# Tuning a nanobody against a phage-related protein

The target, a phage-related protein: MNEGESMQVQMPKVTIKSDVAMRTVTTKQGTQMPIYSQRAELESEKMRMEIEVIVDGLQQGYSVGAVKFWDVVSDLVPGRFGIDLSRKKTLVDANVSGSSRSLPSPAPASSSKGS

The starting nanobody, numbered sequentially along its chain: EVQLVESGGGLVQPGGSLRLSCAASGFTSNYEWSSWVRQAPGKGLEWIGRISDGGNTDYNPSLQSLVTISRDNSKNTLYLQMNSLRAEDTATYYCARLDYGESWDPDYWGQGTTVTVSS

Folding the sequences together gives this model.
Amino acid sequence: MNEGESMQVQMPKVTIKSDVAMRTVTTKQGTQMPIYSQRAELESEKMRMEIEVIVDGLQQGYSVGAVKFWDVVSDLVPGRFGIDLSRKKTLVDANVSGSSRSLPSPAPASSSKGS
Amino acid sequence: EVQLVESGGGLVQPGGSLRLSCAASGFTSNYEWSSWVRQAPGKGLEWIGRISDGGNTDYNPSLQSLVTISRDNSKNTLYLQMNSLRAEDTATYYCARLDYGESWDPDYWGQGTTVTVSS
């Protein structure tokens, strides 16, 4: 196991790389609907790859350069053959792991709430 | 098992309004998108619009002034409000649900509810 980790895995980091782009998809029935997305880079201990982040609209995107974290557990869904991942990725802000309850804070005094 | 059941269709006069409901049951996870689609007699399917799990809506531009999609998560129910109805709005209205996978095709469909706009 990695020396810095006691069998726990950190949330993958997602860095937004582009503005929102729109494309039209055609269903099997021939109808067309818009899909909005941004390019992003996903990074974890074992991988770095480009991914697509689906968003709800042109004004619903993340800022380019934003650093988010993928809450993979929230995106686990039942699938036909076990567990699948939802298409939408639940991205959260960089809440410092183990912070905001009673841990020390570098800026606001309230961050001395740690666990 | 999982079901989507539309209701609220019927006969309505031109200029009238109608609210359709789509009750979901048996699902163990949330959807990514929930949508309304209609099919007029002898025509193909027409996408009306969708609502995301976060509550954001998007509509077919040709219909957006006439329709509103909303939901009540406590009842697992999706709604389609239609106003200023005209004869060309006569159709079978379906709700559809996109839960998972790589395809953009909805995973689940209801049986439809028929709206007839006639004087």

All structures and binding changes here were predicted by computer, not measured at the bench.

## Candidate 1: S52R and G101R

In the nanobody's CDR2 loop, S52 hydrogen-bonded to target D56, while the backbone of CDR3's G101 bonded to target R87. With arginine at both positions, the candidate ranked far worse than the starting design, the initial reference. It could not be placed reliably on the target, perhaps because long side chains crowded sites suited to small ones.

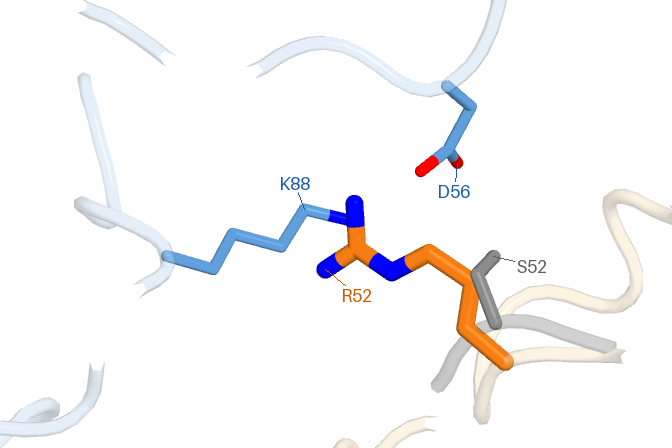
S52R laid onto the reference pose near target D56 and K88, with the old side chain gray, the new one orange and target residues blue. Only one of the repeated predictions is pictured each time, with dashes for its possible hydrogen bonds; only those that persist from model to model count as bonds in the text.

## Candidate 2: D53I and D58Y

These substitutions removed two CDR2 acids: D53, salt-bridged to target K88, and D58, which grazed target P34 and Y36. The predicted effect was strongly negative, and no dependable binding mode emerged. Isoleucine cannot pair with lysine's charge, which may have contributed, as may tyrosine's bulk.

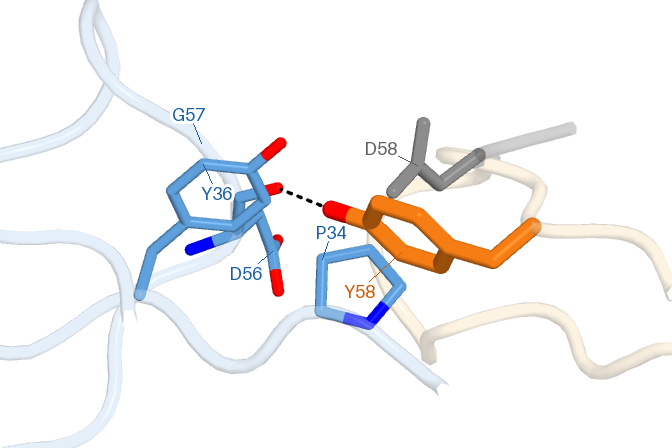
D58Y beside target P34, Y36, D56 and G57.

## Candidate 3: E32Q and G54Y

CDR1's E32 lay against target S86 and R87, hydrogen-bonding to both, whereas CDR2's G54 had no regular partner. Changing them to glutamine and tyrosine gave a much poorer predicted binder. Its placement was uncertain, so contacts could not distinguish the cost of lost charge from that of an added ring.

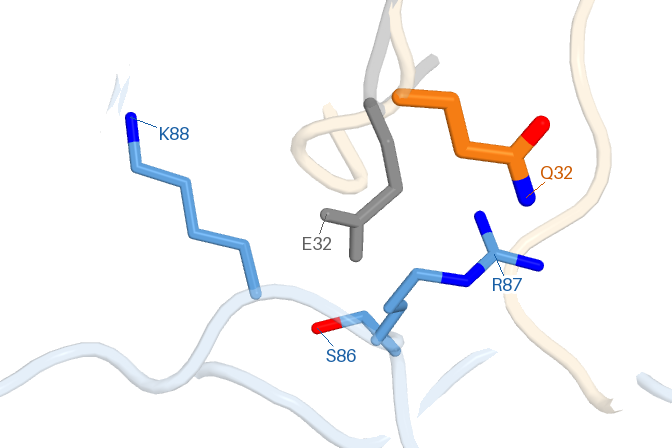
E32Q laid onto the reference pose near target S86, R87 and K88.

## Candidate 4: G54Y and W104S

G54Y now accompanied serine in place of CDR3's W104, which nestled among target V25, M33, I35, I54 and R87. The modelled interface deteriorated. No trustworthy pose remained, but serine would presumably leave this largely hydrophobic patch uncovered.

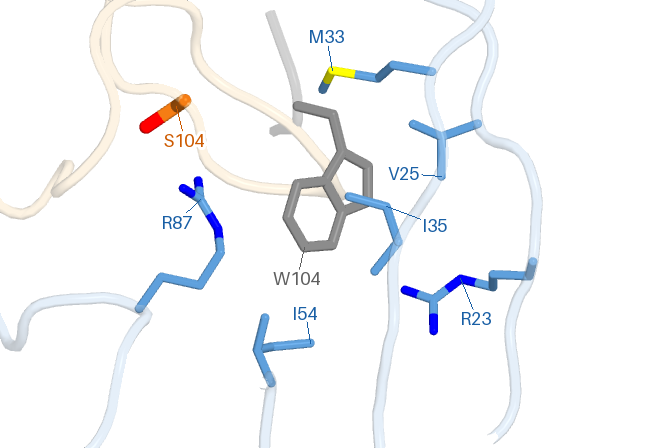
W104S laid onto the reference pose among target V25, M33, I35, I54 and R87.

## Candidate 5: R50W and N56K

In CDR2, R50 hydrogen-bonded to the backbone of target P34, and N56 to target D56. With tryptophan and lysine in their places, the nanobody was predicted to bind far more weakly. Its orientation was unresolved. Lysine might suit a nearby acid, but both substitutions could have disrupted well-aligned hydrogen bonds.

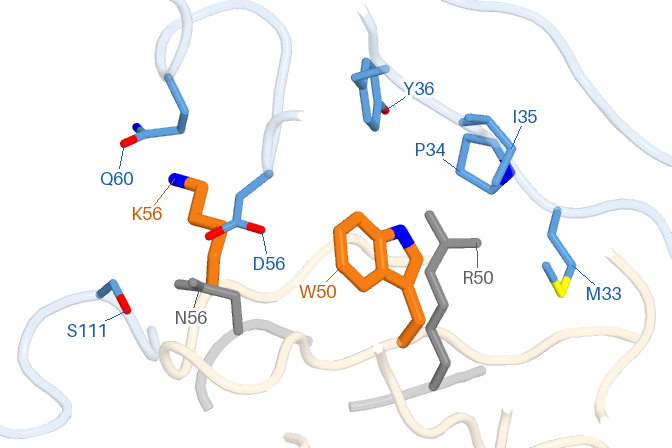
R50W and N56K near target M33, P34, D56 and Q60.

## Candidate 6: R50I and N56S

The same partners of target P34 and D56 became smaller residues, isoleucine and serine. This candidate also ranked far worse and lacked a reliable pose. Since shrinking the pair fared as badly as enlarging it, the original polar contacts probably mattered.

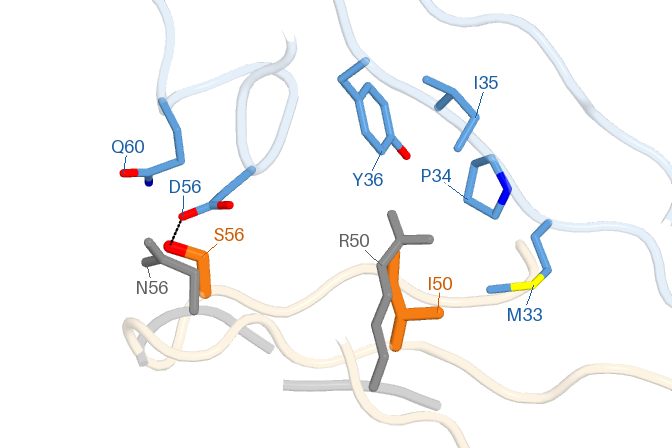
R50I and N56S near target M33, P34, D56 and Q60.

## Candidate 7: E32Q and R50W

Two earlier substitutions were combined, altering the nanobody's links to target S86 and R87 and to the target's P34 backbone. The modelled interface deteriorated sharply, leaving no credible contacts to inspect. Neither substitution had been tested alone, so either or both could have been responsible.

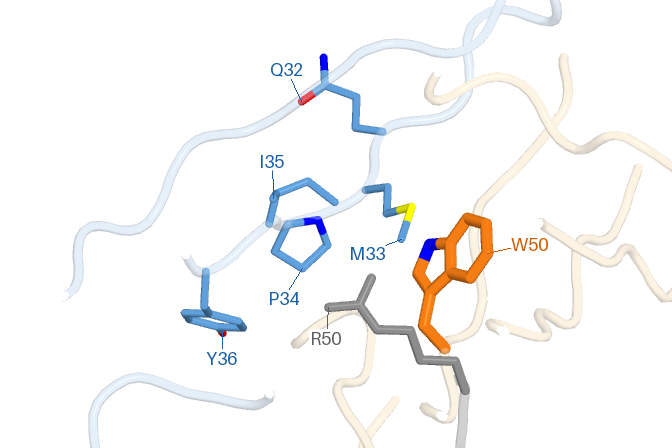
R50W beside target Q32 through Y36.

## Candidate 8: Y100F and P106F

Two CDR3 residues became phenylalanine: Y100, which rested on target V77, and P106, which made no lasting contact. The predicted effect was positive, and this became the reference.

The nanobody shifted, with F100 meeting target K88 and pairing backbones with target R87. F106 lay against target T27 and Q29, its backbone bonding to the latter, and nanobody W33 gained a hydrogen bond to target D56. Replacing proline frees a backbone NH and here added a ring, which may have helped seat the loop.

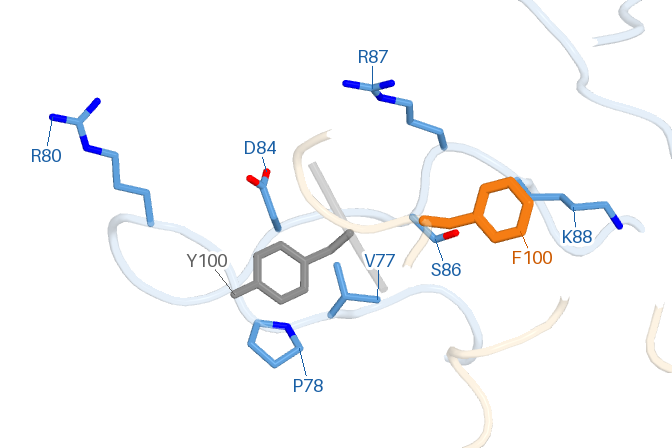
Y100F near target V77, S86, R87 and K88.

## Candidate 9: R50Q and F106Y

Glutamine replaced R50, the partner of target P34, and tyrosine replaced F106, beside target T27 and Q29. The result was a far poorer predicted binder. Q50 only brushed the target, Y106 kept T27 but lost Q29, and nanobody W33 lost contacts too. Glutamine was plausibly too short to reproduce arginine's hydrogen bond.

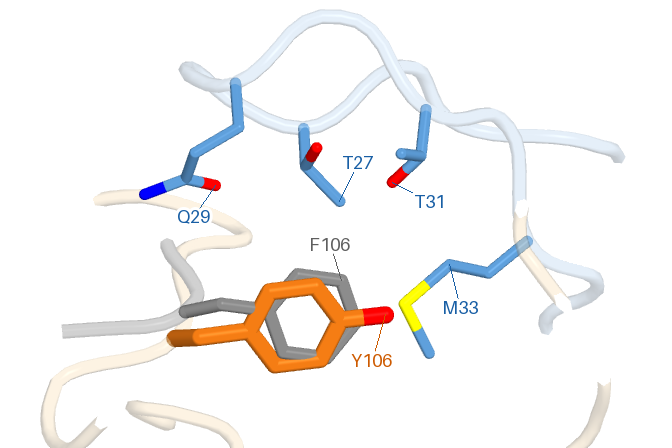
F106Y beside target T27, Q29, T31 and M33.

## Candidate 10: W33F and S52N

CDR1's W33 touched target I35, I54 and K88 and, like nanobody S52, hydrogen-bonded to target D56. With phenylalanine and asparagine substituted, the design ranked worse. F33 had no consistent contact, N52 bonded to the backbone of target D56, and nanobody N56 lost its hold on that residue. Both the smaller ring and the rearranged bonds may have hurt.

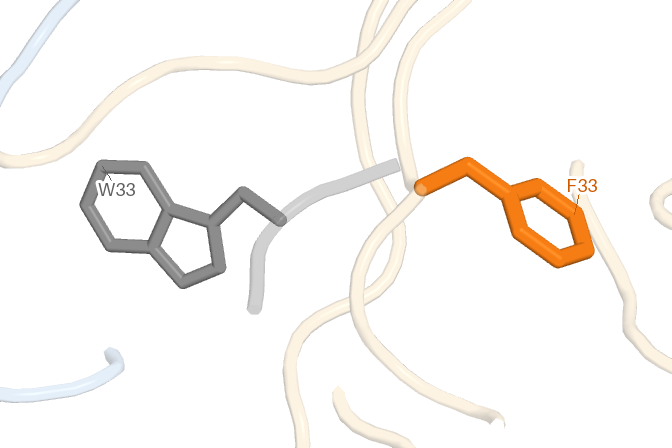
W33F with the old binder laid onto the new pose and no target residue near enough to draw.

## Candidate 11: G54R and D58N

CDR2 gained an arginine at the unengaged G54 and lost the charge of D58, which by now hydrogen-bonded to target Y36. The modelled interface improved, and both substitutions entered the reference. R54 formed a salt bridge with target D56, while N58 only skimmed the surface. A more positive loop probably suited that acidic neighbour.

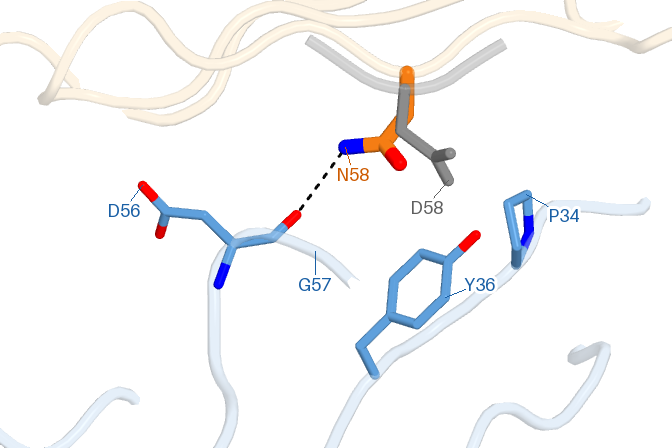
D58N beside target P34, Y36, D56 and G57.

## Candidate 12: D105G and F106Y

CDR3's D105, salt-bridged to target K28 and hydrogen-bonded to target Q29, became glycine, while neighbouring F106 became tyrosine. Predicted binding was essentially unchanged, and the reference stayed. G105 made only glancing contact, but Y106 preserved the ring's packing and added a hydrogen bond to target T31, possibly offsetting the loss. This tolerance of tyrosine cast further suspicion on R50Q in candidate 9.

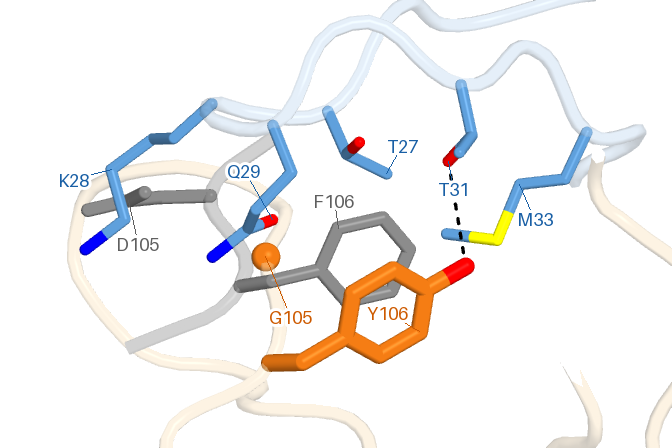
D105G and F106Y near target T27, K28, Q29 and T31.

## Candidate 13: S52R and D105N

Arginine again replaced S52 opposite target D56, and asparagine replaced D105 opposite target K28 and Q29. The predicted effect was strongly negative, although R52 formed a salt bridge with target D56. N105 lacked the old charge pairing, and nanobody W33 came away from target V55 and D56. Crowding by arginine would fit candidate 1 as well, but was never isolated.

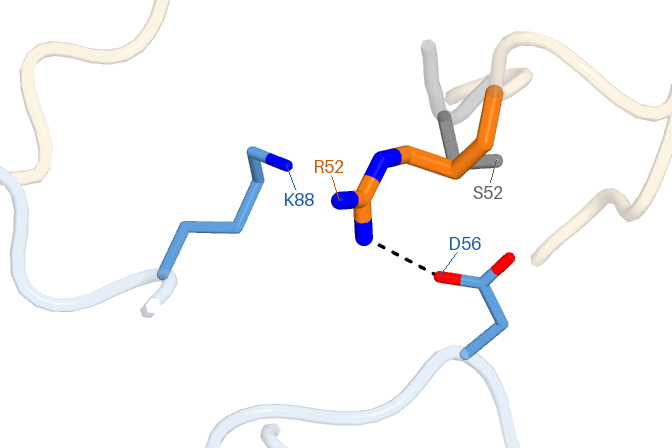
S52R near target D56 and K88.

## Candidate 14: S103D and W104Q

In CDR3, S103 leaned on target K28, while W104 covered the hydrophobic patch and paired backbones with that lysine. With aspartate and glutamine there, the candidate was predicted to bind more weakly. The pose moved and both new residues scarcely reached the target, suggesting that a flexible polar side chain could not replace the broad ring.

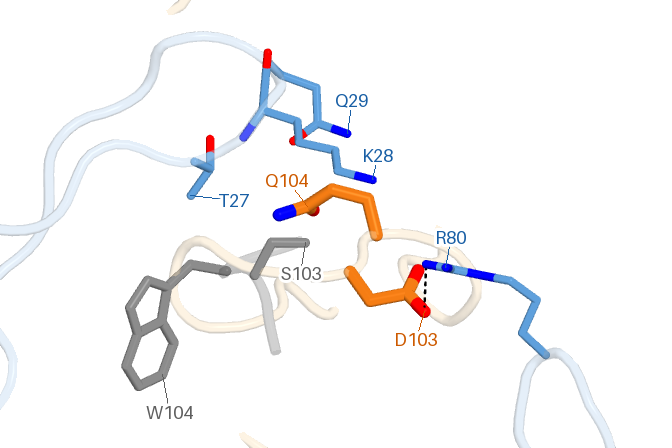
S103D and W104Q near target T27, K28, Q29 and R80, with the old binder laid onto the new pose.

## Candidate 15: W33Y and R54N

Tyrosine replaced W33, then resting on target I54, V55 and D56, and asparagine replaced R54, the salt-bridge partner of that aspartate. The candidate ranked about level with the reference and was not kept. N54 hardly engaged, but Y33 hydrogen-bonded to target D56 and touched target K88. Its hydroxyl, absent from the earlier phenylalanine, may have compensated.

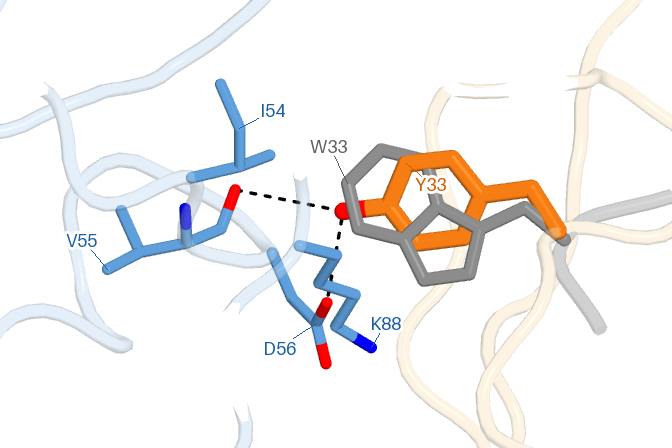
W33Y beside target I54, V55, D56 and K88.

## Candidate 16: F100Q and D105E

F100, lying against target I54, R87 and K88, became glutamine, and D105, paired with target K28, lengthened to glutamate. This design was predicted to bind more tightly and became the reference.

E105 retained the salt bridge. Q100 paired backbones with target R87, which also gained hydrogen bonds from the backbones of nanobody D99 and S103. Shedding the ring or lengthening the acid may have let CDR3 align more favourably.

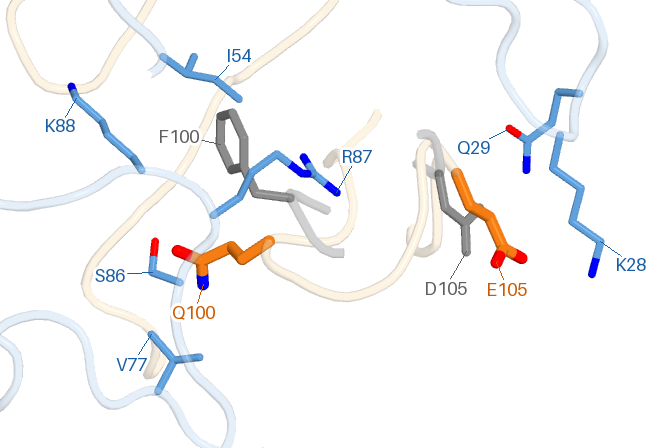
F100Q and D105E near target K28, Q29, I54, R87 and K88.

## Candidate 17: Q100Y and W104Y

Tyrosine replaced both Q100, bonded to target R87, and W104 on the hydrophobic patch. The modelled interface deteriorated. Y100 kept its backbone bond and reached target I54, while Y104 retained much of tryptophan's packing but lost I54. Nanobody W33 also lost target I35 and I54, and nanobody D99 its bond to target R87, hinting at a looser fit overall.

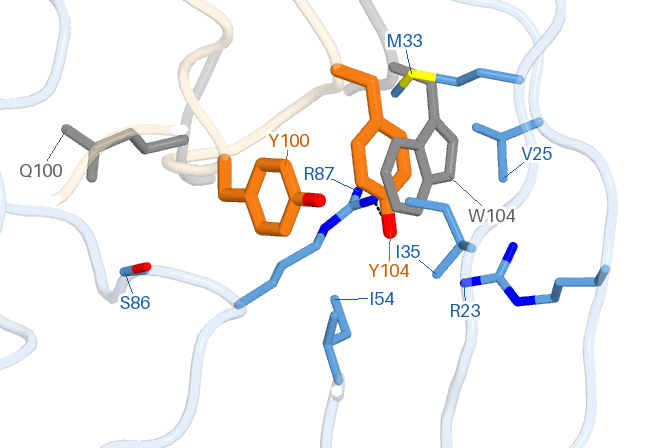
Q100Y and W104Y among target V25, M33, I35, I54 and R87.

## What the predictions favour

Candidate 16 was the best design and ranked far better than the start, carrying G54R, D58N, Y100Q, D105E and P106F.

Its sequence: EVQLVESGGGLVQPGGSLRLSCAASGFTSNYEWSSWVRQAPGKGLEWIGRISDRGNTNYNPSLQSLVTISRDNSKNTLYLQMNSLRAEDTATYYCARLDQGESWEFDYWGQGTTVTVSS

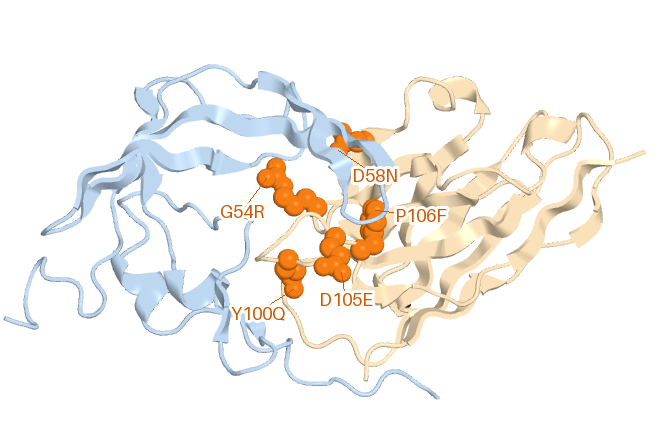
The final complex, with the target pale blue, the nanobody pale orange and side chains that differ from the start as orange spheres.

Because substitutions came in pairs, preferences at single positions remain inferences. In CDR3, the predictions favour tryptophan at 104 over target V25, M33, I35 and I54, an aromatic ring at 106 against target T27 and Q29, and a backbone able to hydrogen-bond to target R87. Glutamine at 100 worked well alongside glutamate at 105, which faced target K28.

Elsewhere, they favour R50 reaching the backbone of target P34, D53 pairing with target K88, and a hydrogen-bonding aromatic at 33. Around target D56, they prefer the compact, polar S52 and N56 within a less acidic CDR2.

The changes to avoid are replacing nanobody R50, shrinking W104, putting arginine at 52 and disturbing N56. Every candidate carrying one of these was a poorer predicted binder, even when it gained a new salt bridge.